Nanobody variants against a DUF3572 protein

The target is a DUF3572 domain-containing protein from Hyphomicrobiales.

Target sequence: MIRDREPPMSLEGAEQLAIKALAFLASEPEELGRFLALAGIGPETLRTAAADPGFLAAVLEYFLENEPLLLVLAARDNIRPTMFAAARFLLDREMSDGDHSA

Starting nanobody, numbered sequentially along the chain: QVQLVESGGGVVQPGRSLRLSCAASGFTISLYDMGWYRQAPGKQRELVASIKFLFGGTKYADSVKGRFTISRDNSKNTMYLQMNSLKPEDTAVYYCAKRTFSGLRTARDVWGQGTQVTVSS

Every structure and binding outcome here is a computer prediction rather than a measurement.

Trial 1 is L54Y+L104V. Binder Leu54, in CDR2, sits against target Phe35, Leu38, Ala39, Glu61 and Tyr62, while Leu104, in CDR3, touches target Phe89. The predicted hold on the target is looser, so the starting design stays. The variant cannot be placed with confidence. Tyrosine may be too large for the site that leucine fills, though the shorter side chain at 104 could also matter.

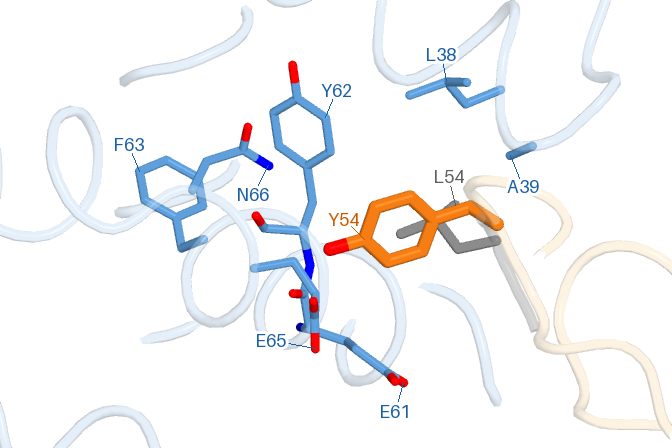
L54Y, with the old side chain gray, the new one orange and target residues blue, including Leu38, Glu61 and Tyr62. Here and below, any dashes link polar atoms that lie close in one sampled model; a bond that most other predictions lack is treated as absent in the text.

Trial 2 is Y32K+G103W. Binder Tyr32, in CDR1, hydrogen-bonds to target Asp52 and the Gly54 backbone and touches Met95. Gly103, in CDR3, has no lasting contact. Predicted affinity is lowered relative to the starting design, and both swaps are dropped. No reliable pose emerges. Lysine probably cannot reproduce the tyrosine's combination of ring packing and hydrogen bonding, and tryptophan may also crowd CDR3.

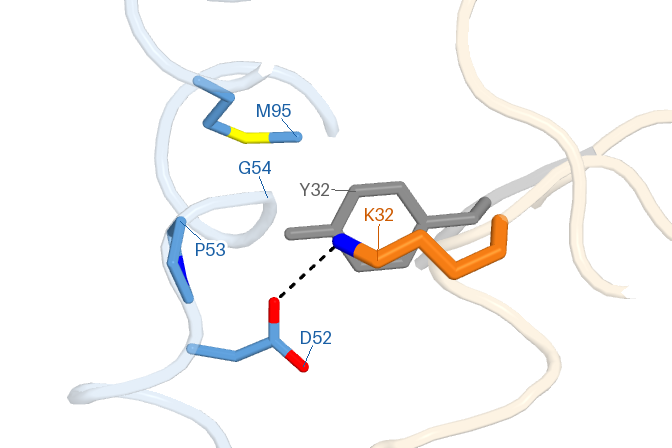
Y32K beside target Asp52, Pro53, Gly54 and Met95.

Trial 3 is K59Y+T106S. Neither binder Lys59, in CDR2, nor Thr106, in CDR3, touches the target consistently. Modelled engagement is comparable to that of the starting design, which is retained. The pose moves, but neither new residue finds a steady partner, which may be why the swaps matter little.

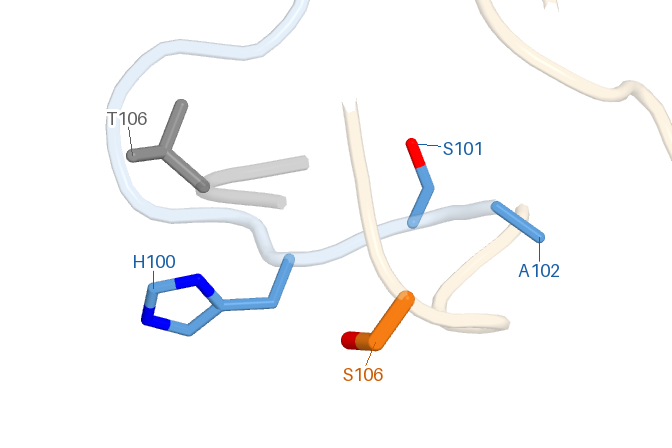
T106S near target His100, Ser101 and Ala102, with the old binder overlaid on the new pose.

Trial 4 is F53I+F55T, both in CDR2. Binder Phe53 rests on target Ala58, Glu61 and Arg88, and binder Phe55 on target Leu38, Tyr62 and Glu65. In short, predicted binding is far better, and this becomes the best design so far. In a shifted pose, Ile53 keeps the old partners and adds target Ala57, while Thr55 touches only Glu65. Binder Thr28 loses a hydrogen bond to target Asp52, and binder Asp33 approaches the like-charged target Asp92. Smaller side chains may let CDR2 settle against the helix well enough to outweigh those costs, but neither swap can be credited alone.

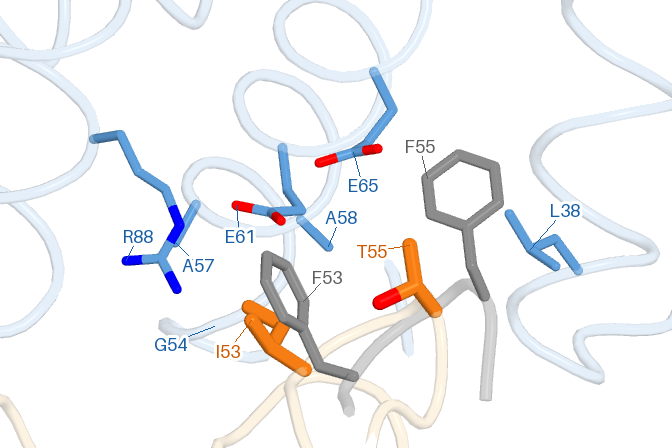
F53I+F55T among target Leu38, Ala57, Ala58, Glu61, Glu65 and Arg88.

Trial 5 is L54I. Binder Leu54 still lies against target Phe35, Leu38, Ala39, Glu61 and Tyr62. The calculation suggests much poorer binding, so leucine stays. Ile54 keeps Phe35, Leu38 and Ala39 but trades Glu61 and Tyr62 for Ala58. Binder Ile53 also loses target Ala57, and binder Asp33 is no longer near target Asp92. Leucine and isoleucine are the same size, so shape is the likely cause: branching next to the backbone seems to suit this site poorly.

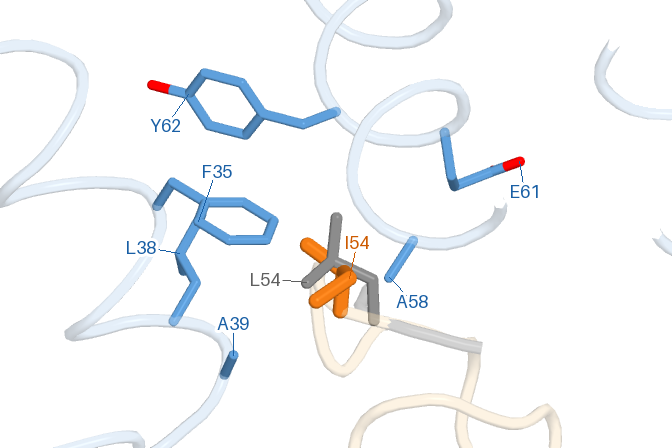
L54I among target Phe35, Leu38, Ala39, Ala58, Glu61 and Tyr62.

Trial 6 is L31N. Binder Leu31, in CDR1, nestles against target Asp52, Gly54 and Phe55. The binder's computed hold is far looser than in the best design so far, and the swap is discarded. The model gives no dependable arrangement. A polar amide is probably a poor substitute for a hydrocarbon side chain beside the target's phenylalanine ring.

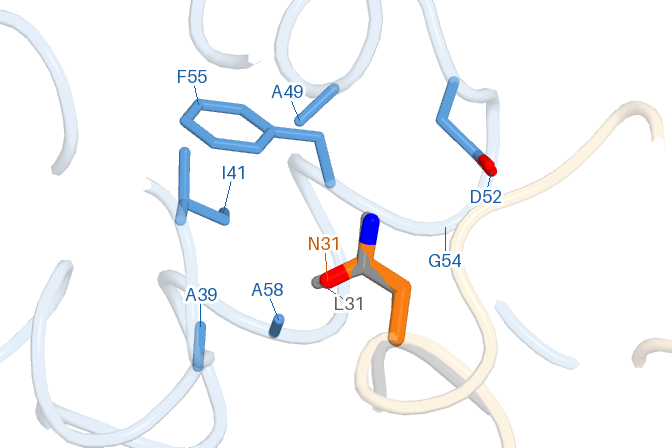
L31N overlaid on the earlier pose, near target Asp52, Gly54 and Phe55.

Trial 7 is L54R, at the binder leucine that spans target Phe35, Leu38, Ala39, Glu61 and Tyr62. Predicted affinity falls sharply, and Leu54 is retained. The pose is too uncertain to assign contacts. Although target glutamates lie nearby, a long, charged side chain probably fits badly into a largely nonpolar site that seems particular about shape.

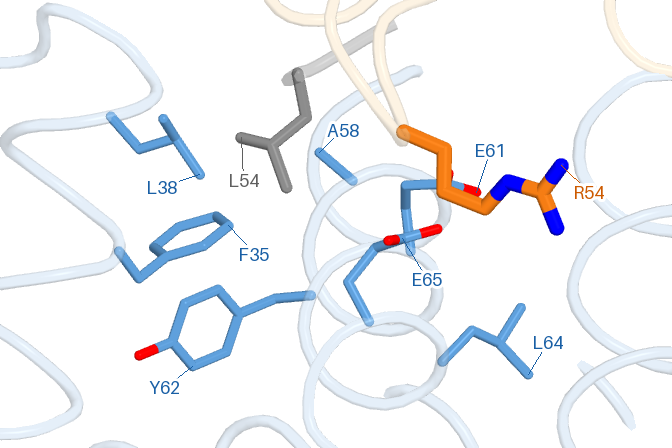
L54R overlaid on the earlier pose, near target Phe35, Leu38, Glu61, Tyr62 and Glu65.

Trial 8 is T100G. Binder Thr100, in CDR3, only grazes target Asp92 and Arg93. Modelled engagement improves, and the swap joins the best design so far. Gly100 itself just brushes target Leu91 and Arg93, but binder Ser102 gains a backbone-to-backbone hydrogen bond with Leu91. The benefit looks indirect, with glycine perhaps letting the loop bend into position for that bond.

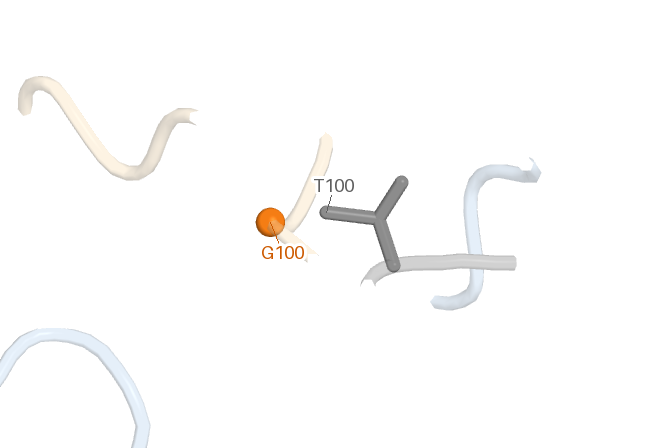
T100G, with the old binder overlaid on the new pose and no target residue close enough to draw.

Trial 9 is L31I+A97G. Binder Leu31 contacts target Asp52, Gly54 and Phe55, and Ala97, at the base of CDR3, lightly touches target Met95. The predicted verdict is far worse, and neither swap is kept. Ile31 retains its partners and adds target Ala58, while Gly97 has no steady contact. These contacts do not explain so large a drop. Altered branching at 31 or a floppier CDR3 base could be responsible.

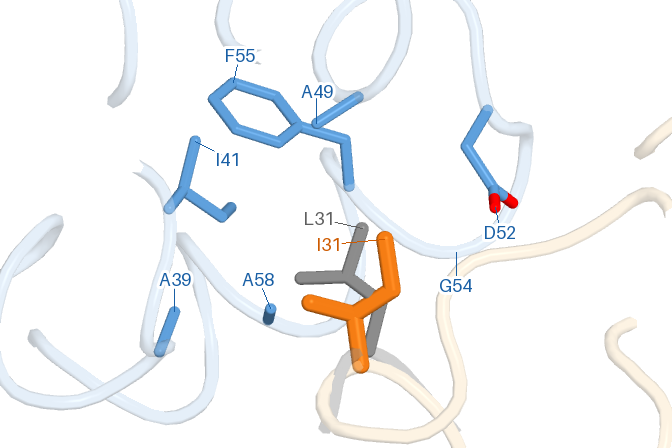
L31I beside target Asp52, Gly54, Phe55 and Ala58.

Trial 10 is S30D+D33N, both in CDR1. Binder Ser30 touches target Ala39 and hydrogen-bonds to its backbone, and binder Asp33 sits near target Asp92. The prediction points to much poorer binding, so both swaps are dropped. No trustworthy pose results. Asparagine should ease the charge repulsion, but Asp33 may have a useful role too, and aspartate at 30 cannot donate a hydrogen bond as the serine hydroxyl can.

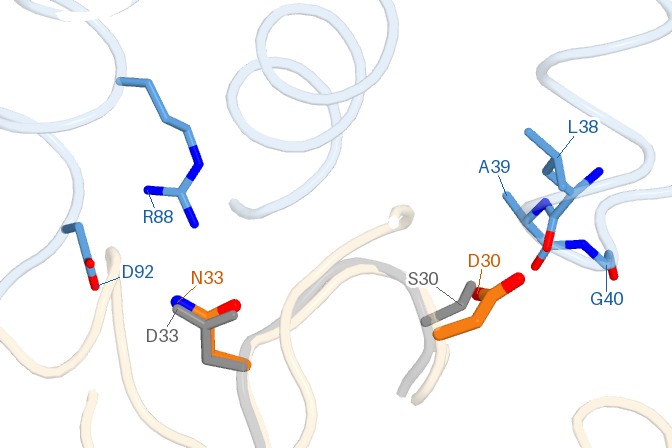
S30D+D33N overlaid on the earlier pose, near target Ala39, Arg88 and Asp92.

Trial 11 is S30Y+K52R. Binder Ser30 bonds to the backbone of target Ala39, and Lys52, in CDR2, forms a salt bridge with target Glu61. The expected hold is far looser, leaving the best design so far unchanged. The binder's placement is uncertain. Tyrosine may not fit so close to the target backbone, and arginine, though still positive, may have unsuitable geometry for the salt bridge.

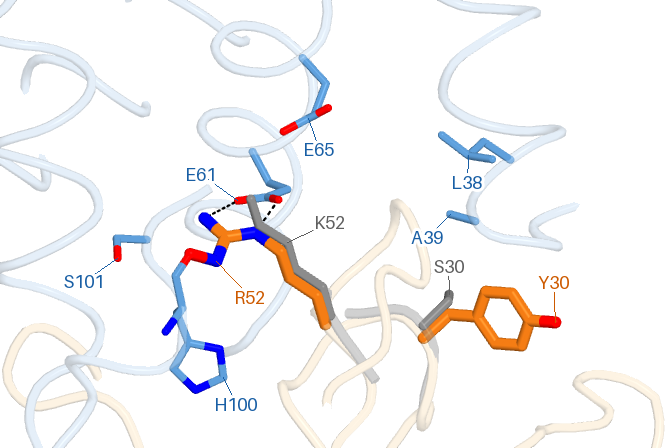
S30Y+K52R near target Leu38, Ala39, Glu61 and Glu65.

Trial 12 is A97I+S102N, both in CDR3. Binder Ala97 grazes target Met95, while binder Ser102 touches target Leu11 and Arg93 and shares a backbone hydrogen bond with Leu91. Predicted affinity is raised, and both swaps enter the best design so far. Ile97 brushes target Asp99. Asn102 keeps the backbone bond and lies against Leu11 and Leu91, and binder Leu104 gains contact with target Leu56. CDR3 may be seated more snugly, through either swap or both.

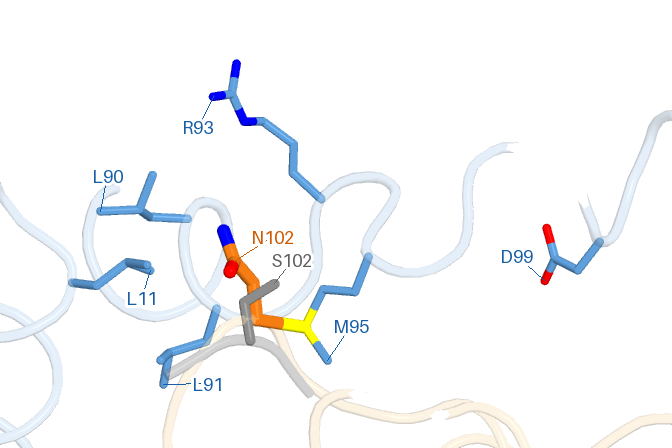
S102N beside target Leu11, Leu90, Leu91 and Arg93.

Trial 13 is F27G+D109E. Binder Phe27, in CDR1, hardly reaches target Asp52, and Asp109, in CDR3, lies near the like-charged target Asp99. Computed engagement is greatly reduced, and the pair is discarded. Gly27 still grazes Asp52, and Glu109 has no steady partner. Binder Lys52 gains a salt bridge with target Glu65, but binder Leu104 loses target Leu56 and Leu91. That lost packing may matter, as may any support the Phe27 ring gives to CDR1.

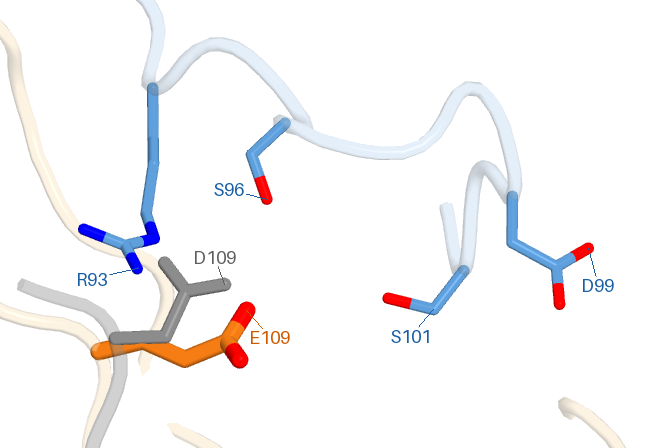
D109E near target Arg93, Ser96, Asp99 and Ser101.

Trial 14 is G100V. In the best design so far, binder Gly100 has no persistent target contact. Put briefly, predicted binding is far worse, so glycine stays. Val100 touches target Ser96 and the pose shifts. Binder Tyr32, Lys52 and Ile53 gain target Met95, Glu65 and Arg88 respectively, but binder Phe101 loses target Ala57 and Leu91, and Asn102 loses target Leu11. Valine, like the earlier threonine, branches next to the backbone and probably hinders a loop shape that glycine allows.

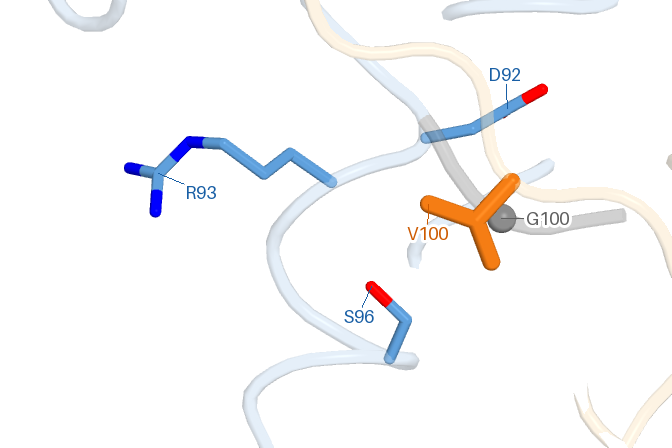
G100V near target Asp92, Arg93 and Ser96, with the old binder overlaid on the new pose.

Trial 15 is F101I+L104N, both in CDR3. Binder Phe101 covers target Gly54, Ala57 and Leu91, and binder Leu104 meets target Glu15, Leu56, Ala57 and Leu91. The model suggests poorer binding, and neither swap is carried forward. Ile101 loses Ala57, and Asn104 only skims target Pro53, which binder Ala107 now also touches. Reduced hydrophobic packing is the likely cost.

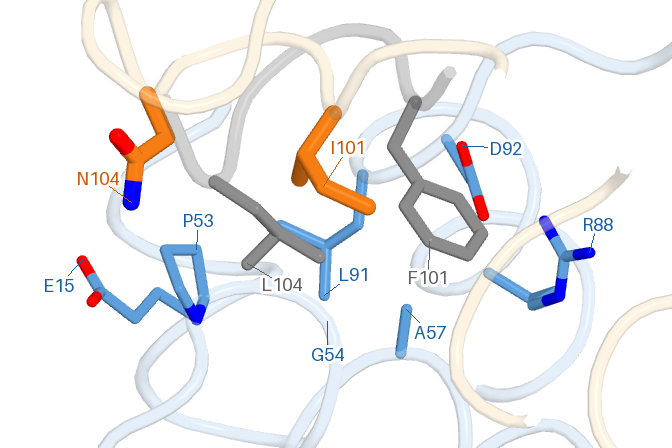
F101I+L104N among target Glu15, Pro53, Gly54, Ala57 and Leu91.

Trial 16 is L31N+Y32M, both in CDR1. Binder Leu31 lies on target Asp52, Gly54 and Phe55, and binder Tyr32 hydrogen-bonds to Asp52 and the Gly54 backbone. The predicted hold is much looser, and the pair is dropped. No convincing pose appears. L31N alone is very damaging in trial 6, so methionine's share is unclear, though it lacks the hydroxyl that tyrosine uses for hydrogen bonds.

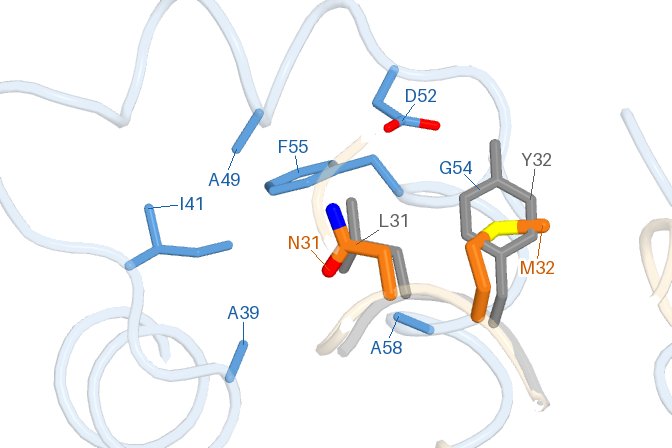
L31N+Y32M overlaid on the earlier pose, near target Asp52, Gly54 and Phe55.

Trial 17 is I53W. Binder Ile53, in CDR2, sits against target Ala57, Ala58 and Glu61. Expected affinity drops far below that of the best design so far, so isoleucine stays. The variant has no reliable placement. Tryptophan is probably too bulky against this helix, consistent with the gain in trial 4, where phenylalanine leaves this position as part of a pair.

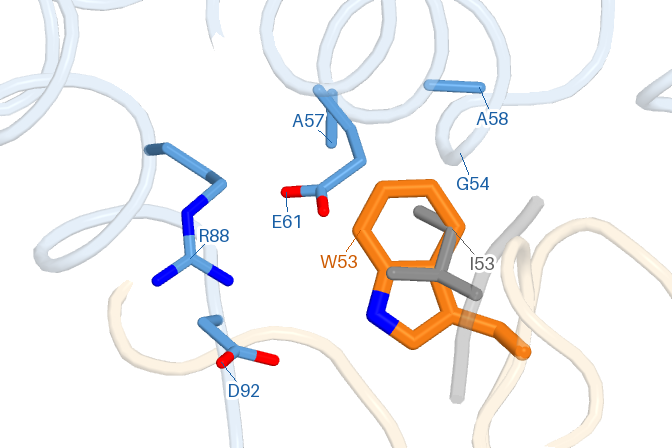
I53W beside target Ala57, Ala58, Glu61 and Arg88.

The best design overall carries F53I+F55T+A97I+T100G+S102N. It is predicted to bind far better than the start, and its interface is modelled with confidence.

Final sequence: QVQLVESGGGVVQPGRSLRLSCAASGFTISLYDMGWYRQAPGKQRELVASIKILTGGTKYADSVKGRFTISRDNSKNTMYLQMNSLKPEDTAVYYCIKRGFNGLRTARDVWGQGTQVTVSS

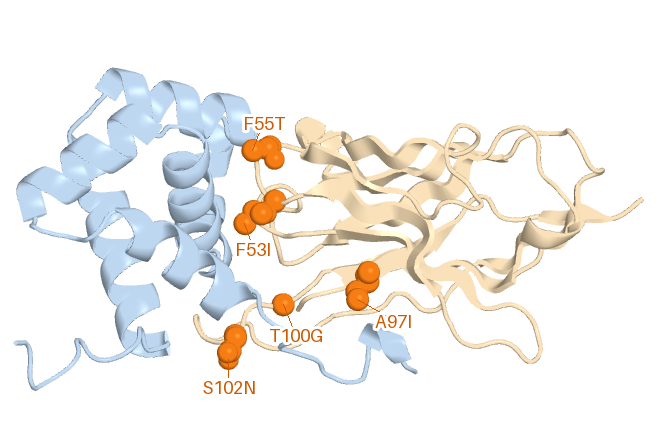
The whole final complex, with the target pale blue, the binder pale orange and side chains that differ from the start as orange spheres.

The predictions favor closely fitted hydrophobic side chains against this target's helices, flanked by polar contacts. In CDR2, that means leucine at 54 against target Phe35, Leu38 and Tyr62, with the compact pair Ile53 and Thr55 on either side. In CDR1, the favored set is a small serine at 30 bonding to the target Ala39 backbone, leucine at 31 against target Phe55, and tyrosine at 32 bonding to target Asp52 and Gly54. In CDR3, Gly100 appears to let the backbone at 102 bond to target Leu91, while nonpolar Phe101 and Leu104 cover target Ala57 and Leu91. Binder Asp33, Lys52 and Arg99 form salt bridges with target Arg88, Glu61 and Asp99 respectively, though none is tested alone.

On the binder, the predictions argue against tryptophan at 53, isoleucine or arginine at 54, asparagine at 31, and threonine or valine at 100. They also favor keeping CDR3's hydrophobic packing intact, since variants that lose part of it fare worse even when they gain a salt bridge elsewhere.